Target, a PID domain-containing protein from mosquitoes (Culicidae): MALRLRKDVQKASYYVWFLGAQEAKGLRGSRVLLPVIPRLIERSKEHEPLKVTLQISHKGLKIIQGSAKHFIPHGAITCSVQTEDIVACILLLYNPATKCPLHVHAYRCDSEATAQALHEQLQILINRAENQKRFAELETRACEPGQIKPRDEIC

Starting design, a 68-residue minibinder: SEEERLERALAAPYAGILPSPAQADRRIAAIAAAAGGGDAEERRRRLRRRYEEMRREQQRRYDREEAQ

The predicted pose of the binder on its target:
Amino acid sequence: MALRLRKDVQKASYYVWFLGAQEAKGLRGSRVLLPVIPRLIERSKEHEPLKVTLQISHKGLKIIQGSAKHFIPHGAITCSVQTEDIVACILLLYNPATKCPLHVHAYRCDSEATAQALHEQLQILINRAENQKRFAELETRACEPGQIKPRDEIC
Amino acid sequence: SEEERLERALAAPYAGILPSPAQADRRIAAIAAAAGGGDAEERRRRLRRRYEEMRREQQRRYDREEAQ
Repeated sequence: MALRLRKDVQKASYYVWFLGAQEAKGLRGSRVLLPVIPRLIERSKEHEPLKVTLQISHKGLKIIQGSAKHFIPHGAITCSVQTEDIVACILLLYNPATKCPLHVHAYRCDSEATAQALHEQLQILINRAENQKRFAELETRACEPGQIKPRDEIC
Repeated sequence: SEEERLERALAAPYAGILPSPAQADRRIAAIAAAAGGGDAEERRRRLRRRYEEMRREQQRRYDREEAQ
């Protein structure tokens, strides 16, 4: 078995349950993502999860639901975490209904192994040098004088 | 407005990834029925048009970004 630590994404499809999305309170950091996961699990009891196919490639993340498709460029995925069979990530995805540019998505996979594989592919995109530089620049702007809040400066 | 309520019911929980037509129809019916006064069937038609617009907007964004 080879340990894959390469920066190359392998094109793959993941059949998952999209538990829902919530406005993100920061660009990066497990402290932004982890508290949201239990909230989205609870909401999924009232808002039926959507069965979706995730396709990861060097360009980014494609989210497919029936004939509907949505695309997230690779530089718009800022963070991901895995908890058991759930992967959560932060996306620079504008939602016209809430007018918020940043959302947490949570996906329930069919196993912890599938969640680990999905998370590792997302991490390849997240850890590209060009993306890390962009994320750091965005965080620096958020920390400018007059906009700095202690809780907003750590990712 | 009923259109704003529809957008929040269908898009906000999923960050603009829209439910299937069947799920959307259930939400459209509920919103149209809850509104006071007026023609409920006209409200349903208007809300269905808004849902279809939202789907087309998402597809156009996908097509544009996929081409890059």

The site lies mostly on the target's strands, which supply nonpolar residues such as Phe18, Leu50, Ile63 and Phe71 and polar ones such as Lys62, His70 and His105. Target loops add His47, Glu48 and residues from Leu93 to Lys99. All structures and outcomes here are computational predictions, and none was measured. Each variant edits the best binder so far, called the baseline. The first baseline is the starting design, which cannot be placed on the target with confidence.

What does G16L do at a binder loop glycine with no established contacts?

Result: The edit is predicted to be harmless but brings no gain, so it is dropped. The binder's position remains uncertain, and leucine here is evidently not enough by itself.

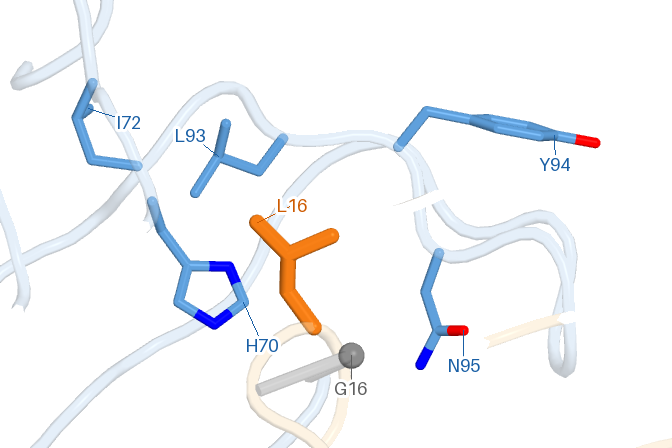
G16L is shown with the old side chain in gray, the new one in orange, and target residues including His70, Leu93 and Asn95 in blue. In every panel, a dashed line is a polar contact in that particular model; the description keeps to bonds found in a majority of the models.

What if G16L comes with M54L and E65L, at two helix 3 positions that also lack established contacts?

Result: The combination is predicted to be helpful and becomes the baseline. Binder Leu16 rests against target Leu93 and Asn95, binder Leu65 grazes target residues including Phe71 and Pro73, and binder Leu54 has no consistent partner. Added nonpolar surface may help seat the binder, but no single edit can take the credit.

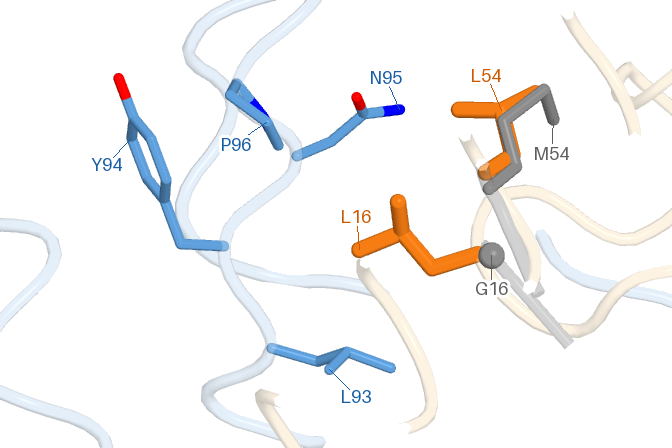
G16L and M54L are shown with target Leu93, Tyr94, Asn95 and Pro96.

Binder loop residue Ile17 lies against target Phe18, His70 and His105. How does I17L fare?

Result: It is predicted to be harmful, and isoleucine stays. The binder no longer has a reliable placement. Leucine branches farther from the backbone, which may fit poorly with the loop as it stands.

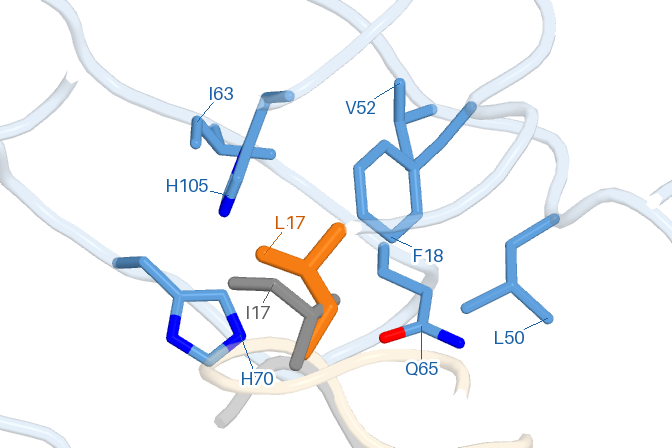
I17L appears among target Phe18, Ile63, His70 and His105.

Arg26, in binder helix 2, forms a salt bridge with target Glu48. What follows from R26N?

Result: The change is predicted to be harmless, and the baseline stands. The asparagine makes no lasting target contact, suggesting that this salt bridge contributes little.

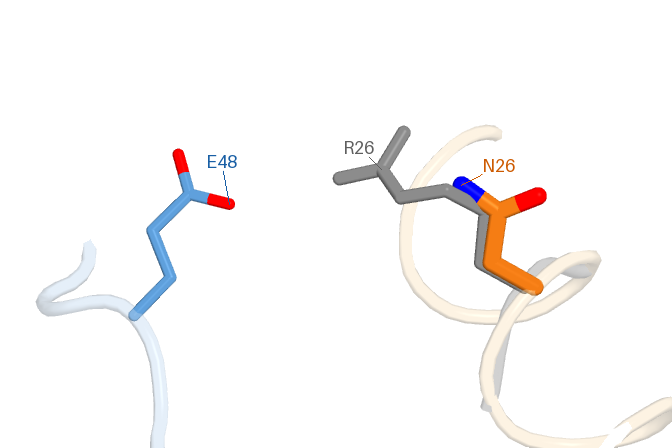
R26N is shown beside target Glu48.

Tyr62, in binder helix 3, hydrogen-bonds to target Lys62 and lies against it and target Lys69, His70 and Phe71. What does Y62I do?

Result: This edit is predicted to be very harmful and is rejected. The pose becomes uncertain, probably because a short, branched side chain cannot replace the ring's broad surface.

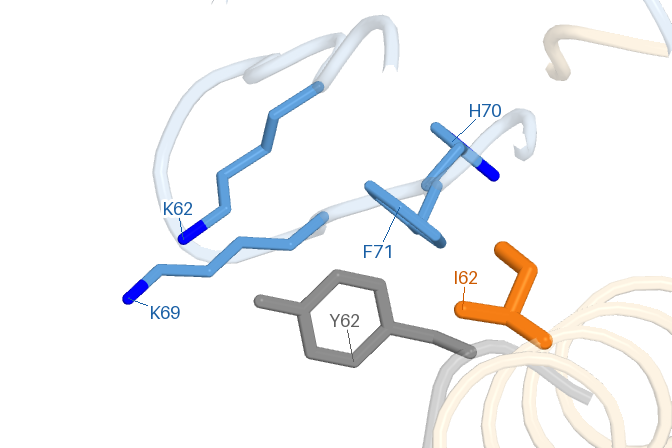
Y62I is shown with target Lys62, Lys69, His70 and Phe71.

What about Y62E, which replaces the same ring with an acid near those two target lysines?

Result: Glutamate is predicted to be harmful, so tyrosine stays. Again no dependable pose emerges. A complementary charge apparently does not make up for lost aromatic packing.

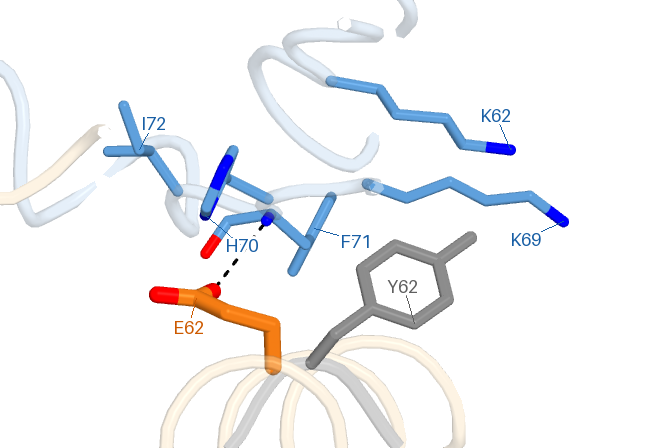
Y62E is shown with target Lys62 and Lys69 through Ile72.

Arg27, in binder helix 2, hydrogen-bonds to target His47. What is the effect of R27I?

Result: The variant is predicted to be harmful and is discarded. Its position on the target is unresolved. Isoleucine lacks arginine's reach and hydrogen-bonding groups, either of which may matter here.

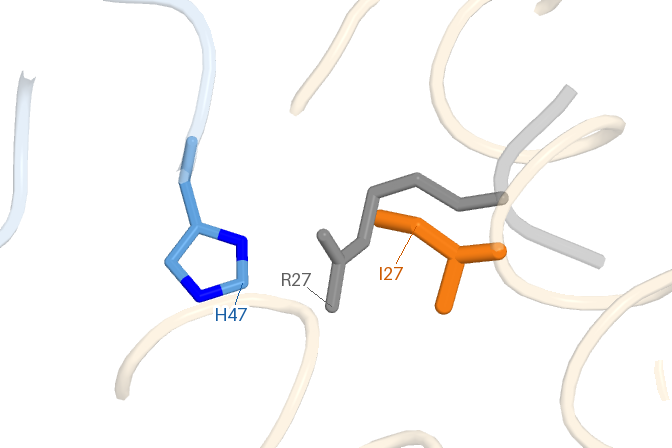
R27I is laid onto the baseline's pose beside target His47.

Tyr14, in binder helix 1, contacts target Phe18 and Leu50 and hydrogen-bonds to the backbone of target Glu48. What happens with Y14A?

Result: Removing the ring is predicted to be harmless, though the edit is not kept. The alanine only brushes target residues such as Asn95 and His103. Binder Pro13 loses its contacts with target Ala21 and His47, while binder Leu16 trades packing against target Asn95 for a backbone hydrogen bond to target His70. This rearrangement may offset the loss.

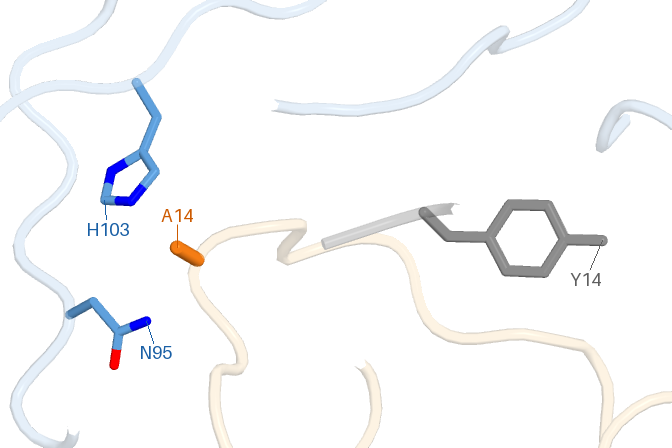
Y14A is shown near target Asn95 and His103, with the old binder laid onto the new pose.

Glu66, in binder helix 3, leans on target Phe71. How does E66Q turn out?

Result: It is predicted to be harmless, leaving the baseline unchanged. The glutamine sits at the edge of contact with target Lys62 and Phe71, and binder Leu65 settles against that phenylalanine. The charge seems dispensable in this baseline.

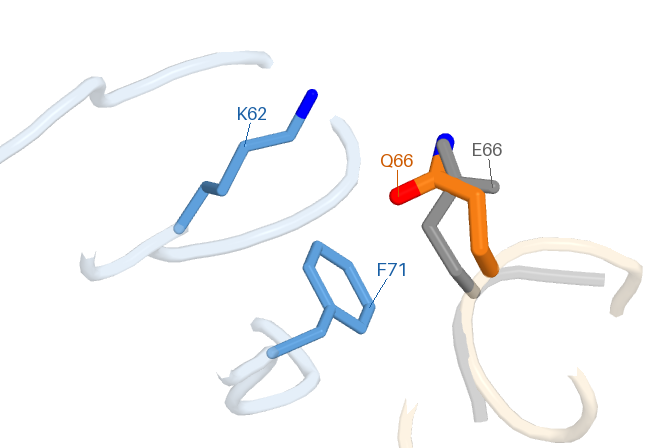
E66Q appears beside target Lys62 and Phe71.

Pro13, in binder helix 1, touches target His47 and shares a backbone-to-backbone hydrogen bond with target Ala21. What does P13Y do?

Result: The substitution is predicted to be harmful, and proline stays. The binder cannot be placed reliably, perhaps because proline's rigid ring was holding the backbone in position for that bond.

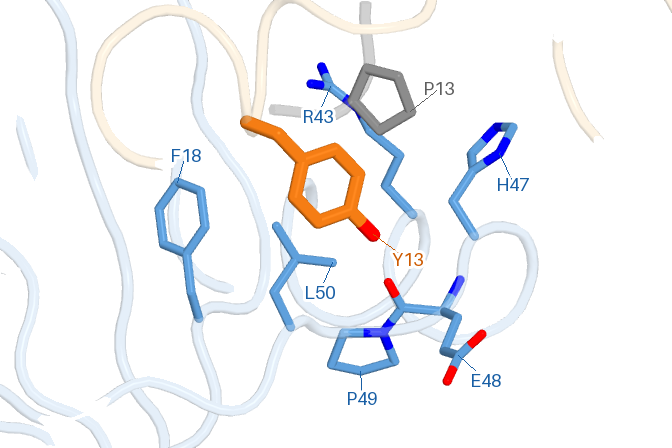
P13Y is laid onto the baseline's pose near target Phe18, Arg43 and His47.

Gln58, in binder helix 3, rests on target His70. What comes of shortening it with Q58N?

Result: This edit is predicted to be helpful and joins the baseline. The asparagine still meets target His70. Binder Leu65 replaces binder Glu66 against target Phe71, and binder Leu16 and Ile17 lose contact with target Asn95 and His70, respectively. These shifts do not clearly explain the gain.

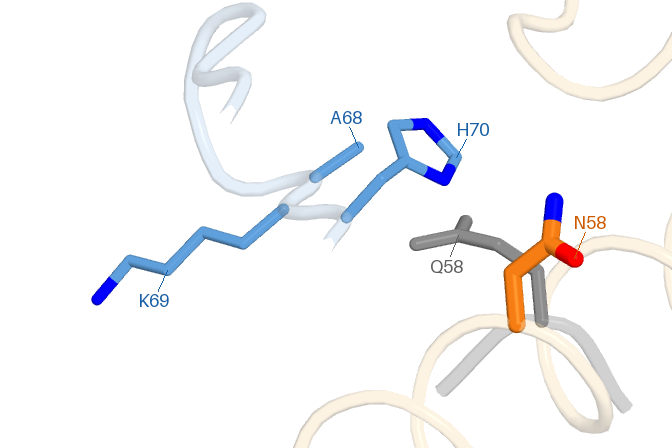
Q58N is shown with target Ala68, Lys69 and His70.

Binder Tyr14 still touches target Phe18, Glu48 and Leu50, and binder Tyr62 touches target Lys62 and Lys69 through Phe71. Arg61, in binder helix 3, has no regular partner. What do Y14E, R61V and Y62F do together?

Result: The trio is predicted to be harmless and is not adopted. The pose shifts, with the glutamate forming a salt bridge to target Arg43, the valine meeting target Pro96, and the phenylalanine meeting target His70, Ile72 and Leu93. Binder Pro13 switches its backbone bond from target Ala21 to target Asn95. Gains and losses may cancel, but the individual effects cannot be separated.

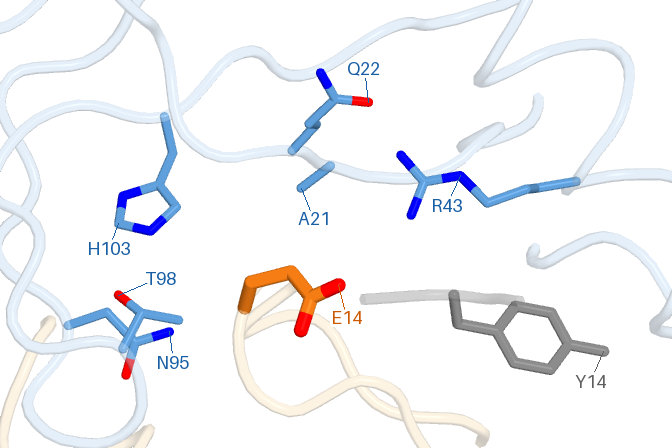
Y14E is shown near target Ala21, Arg43 and Asn95, with the old binder laid onto the new pose.

Binder loop residue Ala15 sits against target His103. What happens when A15G removes its methyl group?

Result: The edit is predicted to be very helpful and is carried forward. The glycine backbone hydrogen-bonds to target Asn95. Binder Leu16 gains packing against target Leu91 and Asn95 and a backbone hydrogen bond to target His105, although binder Tyr14 loses its bond to target Glu48. Glycine's small size and backbone freedom probably let the loop sit deeper.

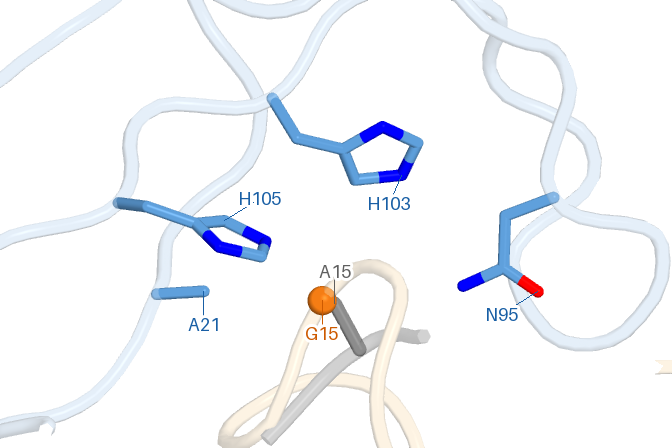
A15G appears with target Ala21, Asn95, His103 and His105.

Binder Ile17 now contacts target Phe18, Leu50, Ile63 and His70. What does I17L do in this baseline?

Result: Here it is predicted to be helpful, and it is kept. The leucine exchanges target Leu50 for His105 and retains the other three partners. Binder Arg8, Ala11 and Gln59 gain packing against target Lys99, Ala97 and Ala68, respectively, while the losses include that arginine's salt bridge to target Glu23. The same edit hurt before Q58N and A15G, so a reseated loop may be what accommodates leucine's shape.

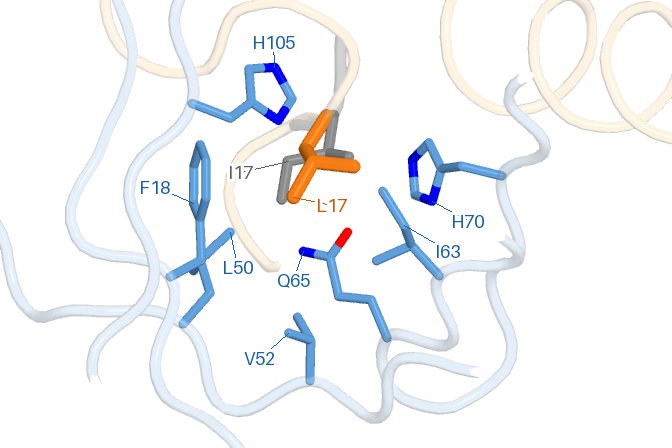
I17L is shown among target Phe18, Leu50, Ile63, His70 and His105.

Gln59, in binder helix 3, touches target Ala68 and hydrogen-bonds to the backbone of target Lys69. How does Q59Y fare?

Result: Tyrosine is predicted to be harmless but is not retained. It only skims target Lys69, and binder Glu66 stops packing against target Lys62. The glutamine's contacts therefore seem nonessential.

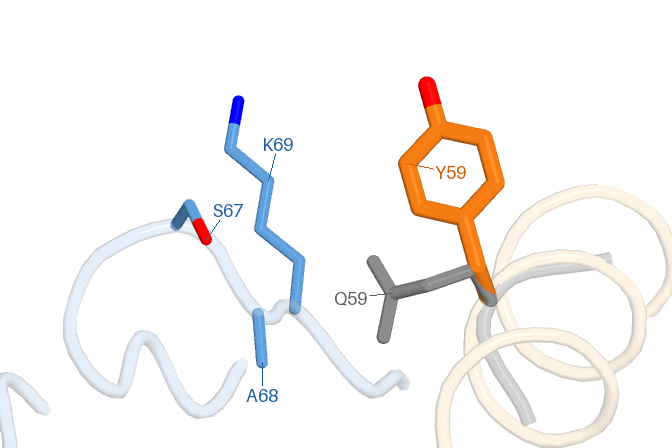
Q59Y is shown beside target Ser67, Ala68 and Lys69.

Ala12, in binder helix 1, makes only glancing contact with target Ala21 and Thr98. What is the effect of A12M?

Result: The longer side chain is predicted to be harmless, and the baseline holds. It reaches target Thr98 and Cys100, while binder Tyr62 gains contacts with target Lys62 and binder Glu66 loses packing there. Extra contact does not necessarily make a better design.

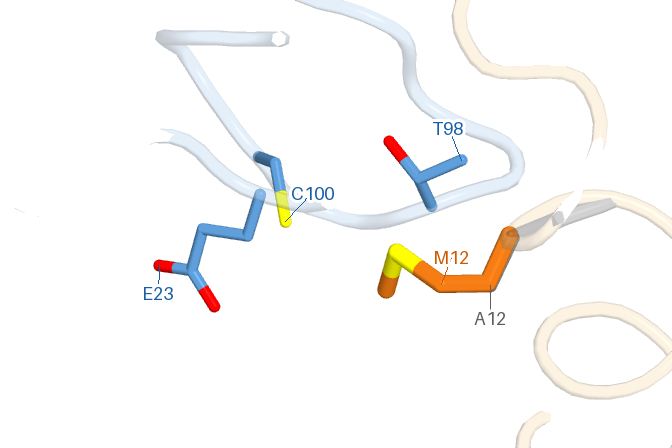
A12M appears with target Glu23, Thr98 and Cys100.

Binder Glu66 now lies against target Lys62 and Phe71 and forms a salt bridge with the lysine. What does E66D do?

Result: It is predicted to be very harmful and is rejected. The aspartate loses the bridge and scarcely reaches target Phe71, and binder helix 1 loses packing against target Ala97 and Thr98. Since glutamine was tolerated earlier, length may matter more than charge, though the baselines differ.

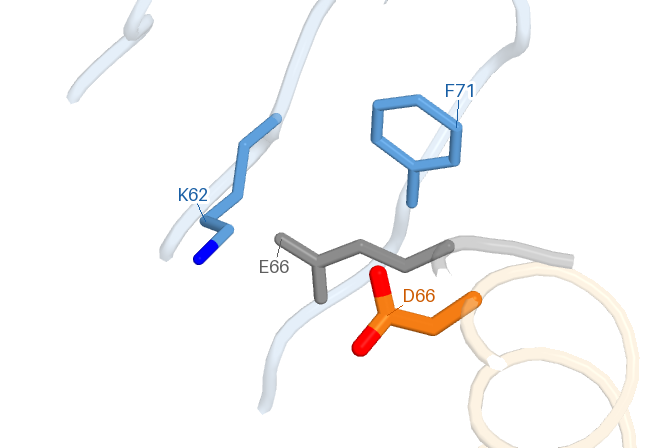
E66D is shown beside target Lys62 and Phe71.

What if E66F replaces that same glutamate, next to target Lys62 and Phe71, with an aromatic ring?

Result: This too is predicted to be very harmful, so glutamate stays. No trustworthy pose is found. The ring may be too bulky and nonpolar for a position that accepts glutamate or glutamine.

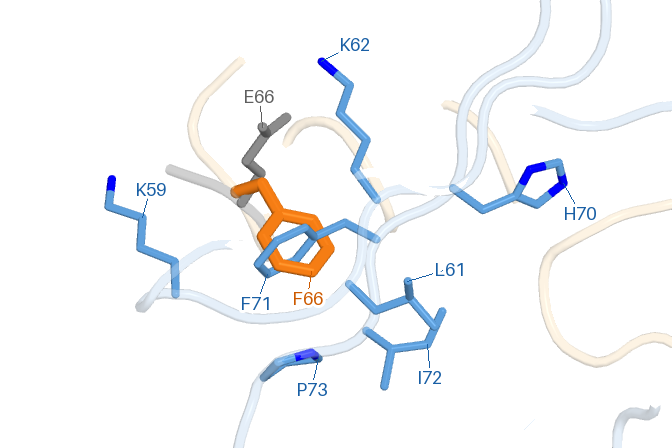
E66F is laid onto the baseline's pose near target Lys62, Phe71 and Pro73.

Binder loop residue Leu18 hydrogen-bonds through its backbone to target Gln65. What follows from L18W?

Result: Tryptophan is predicted to be very harmful and is discarded. The backbone bond survives, but binder Arg8 and Gln59 lose packing against target Lys99 and Ala68. The large ring may disturb the binder's seating, though the contacts do not fully explain so large an effect.

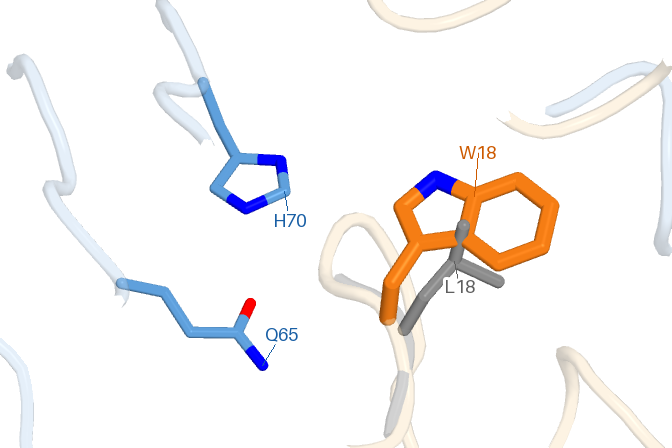
L18W is shown with target Gln65 and His70.

The best design carries G16L, M54L, E65L, Q58N, A15G and I17L. It is predicted to be far better than the start and has a confidently modelled interface.

Its sequence is: SEEERLERALAAPYGLLLPSPAQADRRIAAIAAAAGGGDAEERRRRLRRRYEELRRENQRRYDRLEAQ

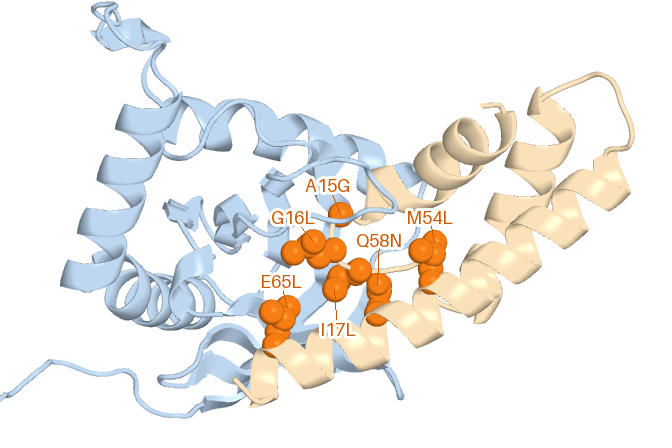
The whole final complex shows the target in pale blue and the binder in pale orange, with side chains that differ from the start as orange spheres.

Against this target, the predictions favor a closely seated binder loop with glycine at 15 and leucines at 16 and 17. Binder Leu16 nestles among target Ile72, Leu91, Leu93, His103 and His105, and binder Leu17 among target Phe18, Ile63, His70 and His105. Context matters, as G16L alone brings no gain and I17L helps only in the later baseline. The backbones of binder residues 13, 15, 16 and 18 hydrogen-bond to target Ala21, Asn95, His105 and Gln65, respectively.

Around the loop, the predictions favor binder Pro13, a long polar Arg27 beside target His47, and asparagine over glutamine at 58. Binder helix 3 does best with an aromatic residue at 62 against target His70 and Phe71, and a polar side chain of glutamate's length at 66 near target Lys62. Binder positions 12, 14, 26 and 59 tolerate the replacements tried. The changes to avoid, as modelled, are tyrosine at 13, tryptophan at 18, isoleucine at 27, loss of the ring at 62, and aspartate or phenylalanine at 66.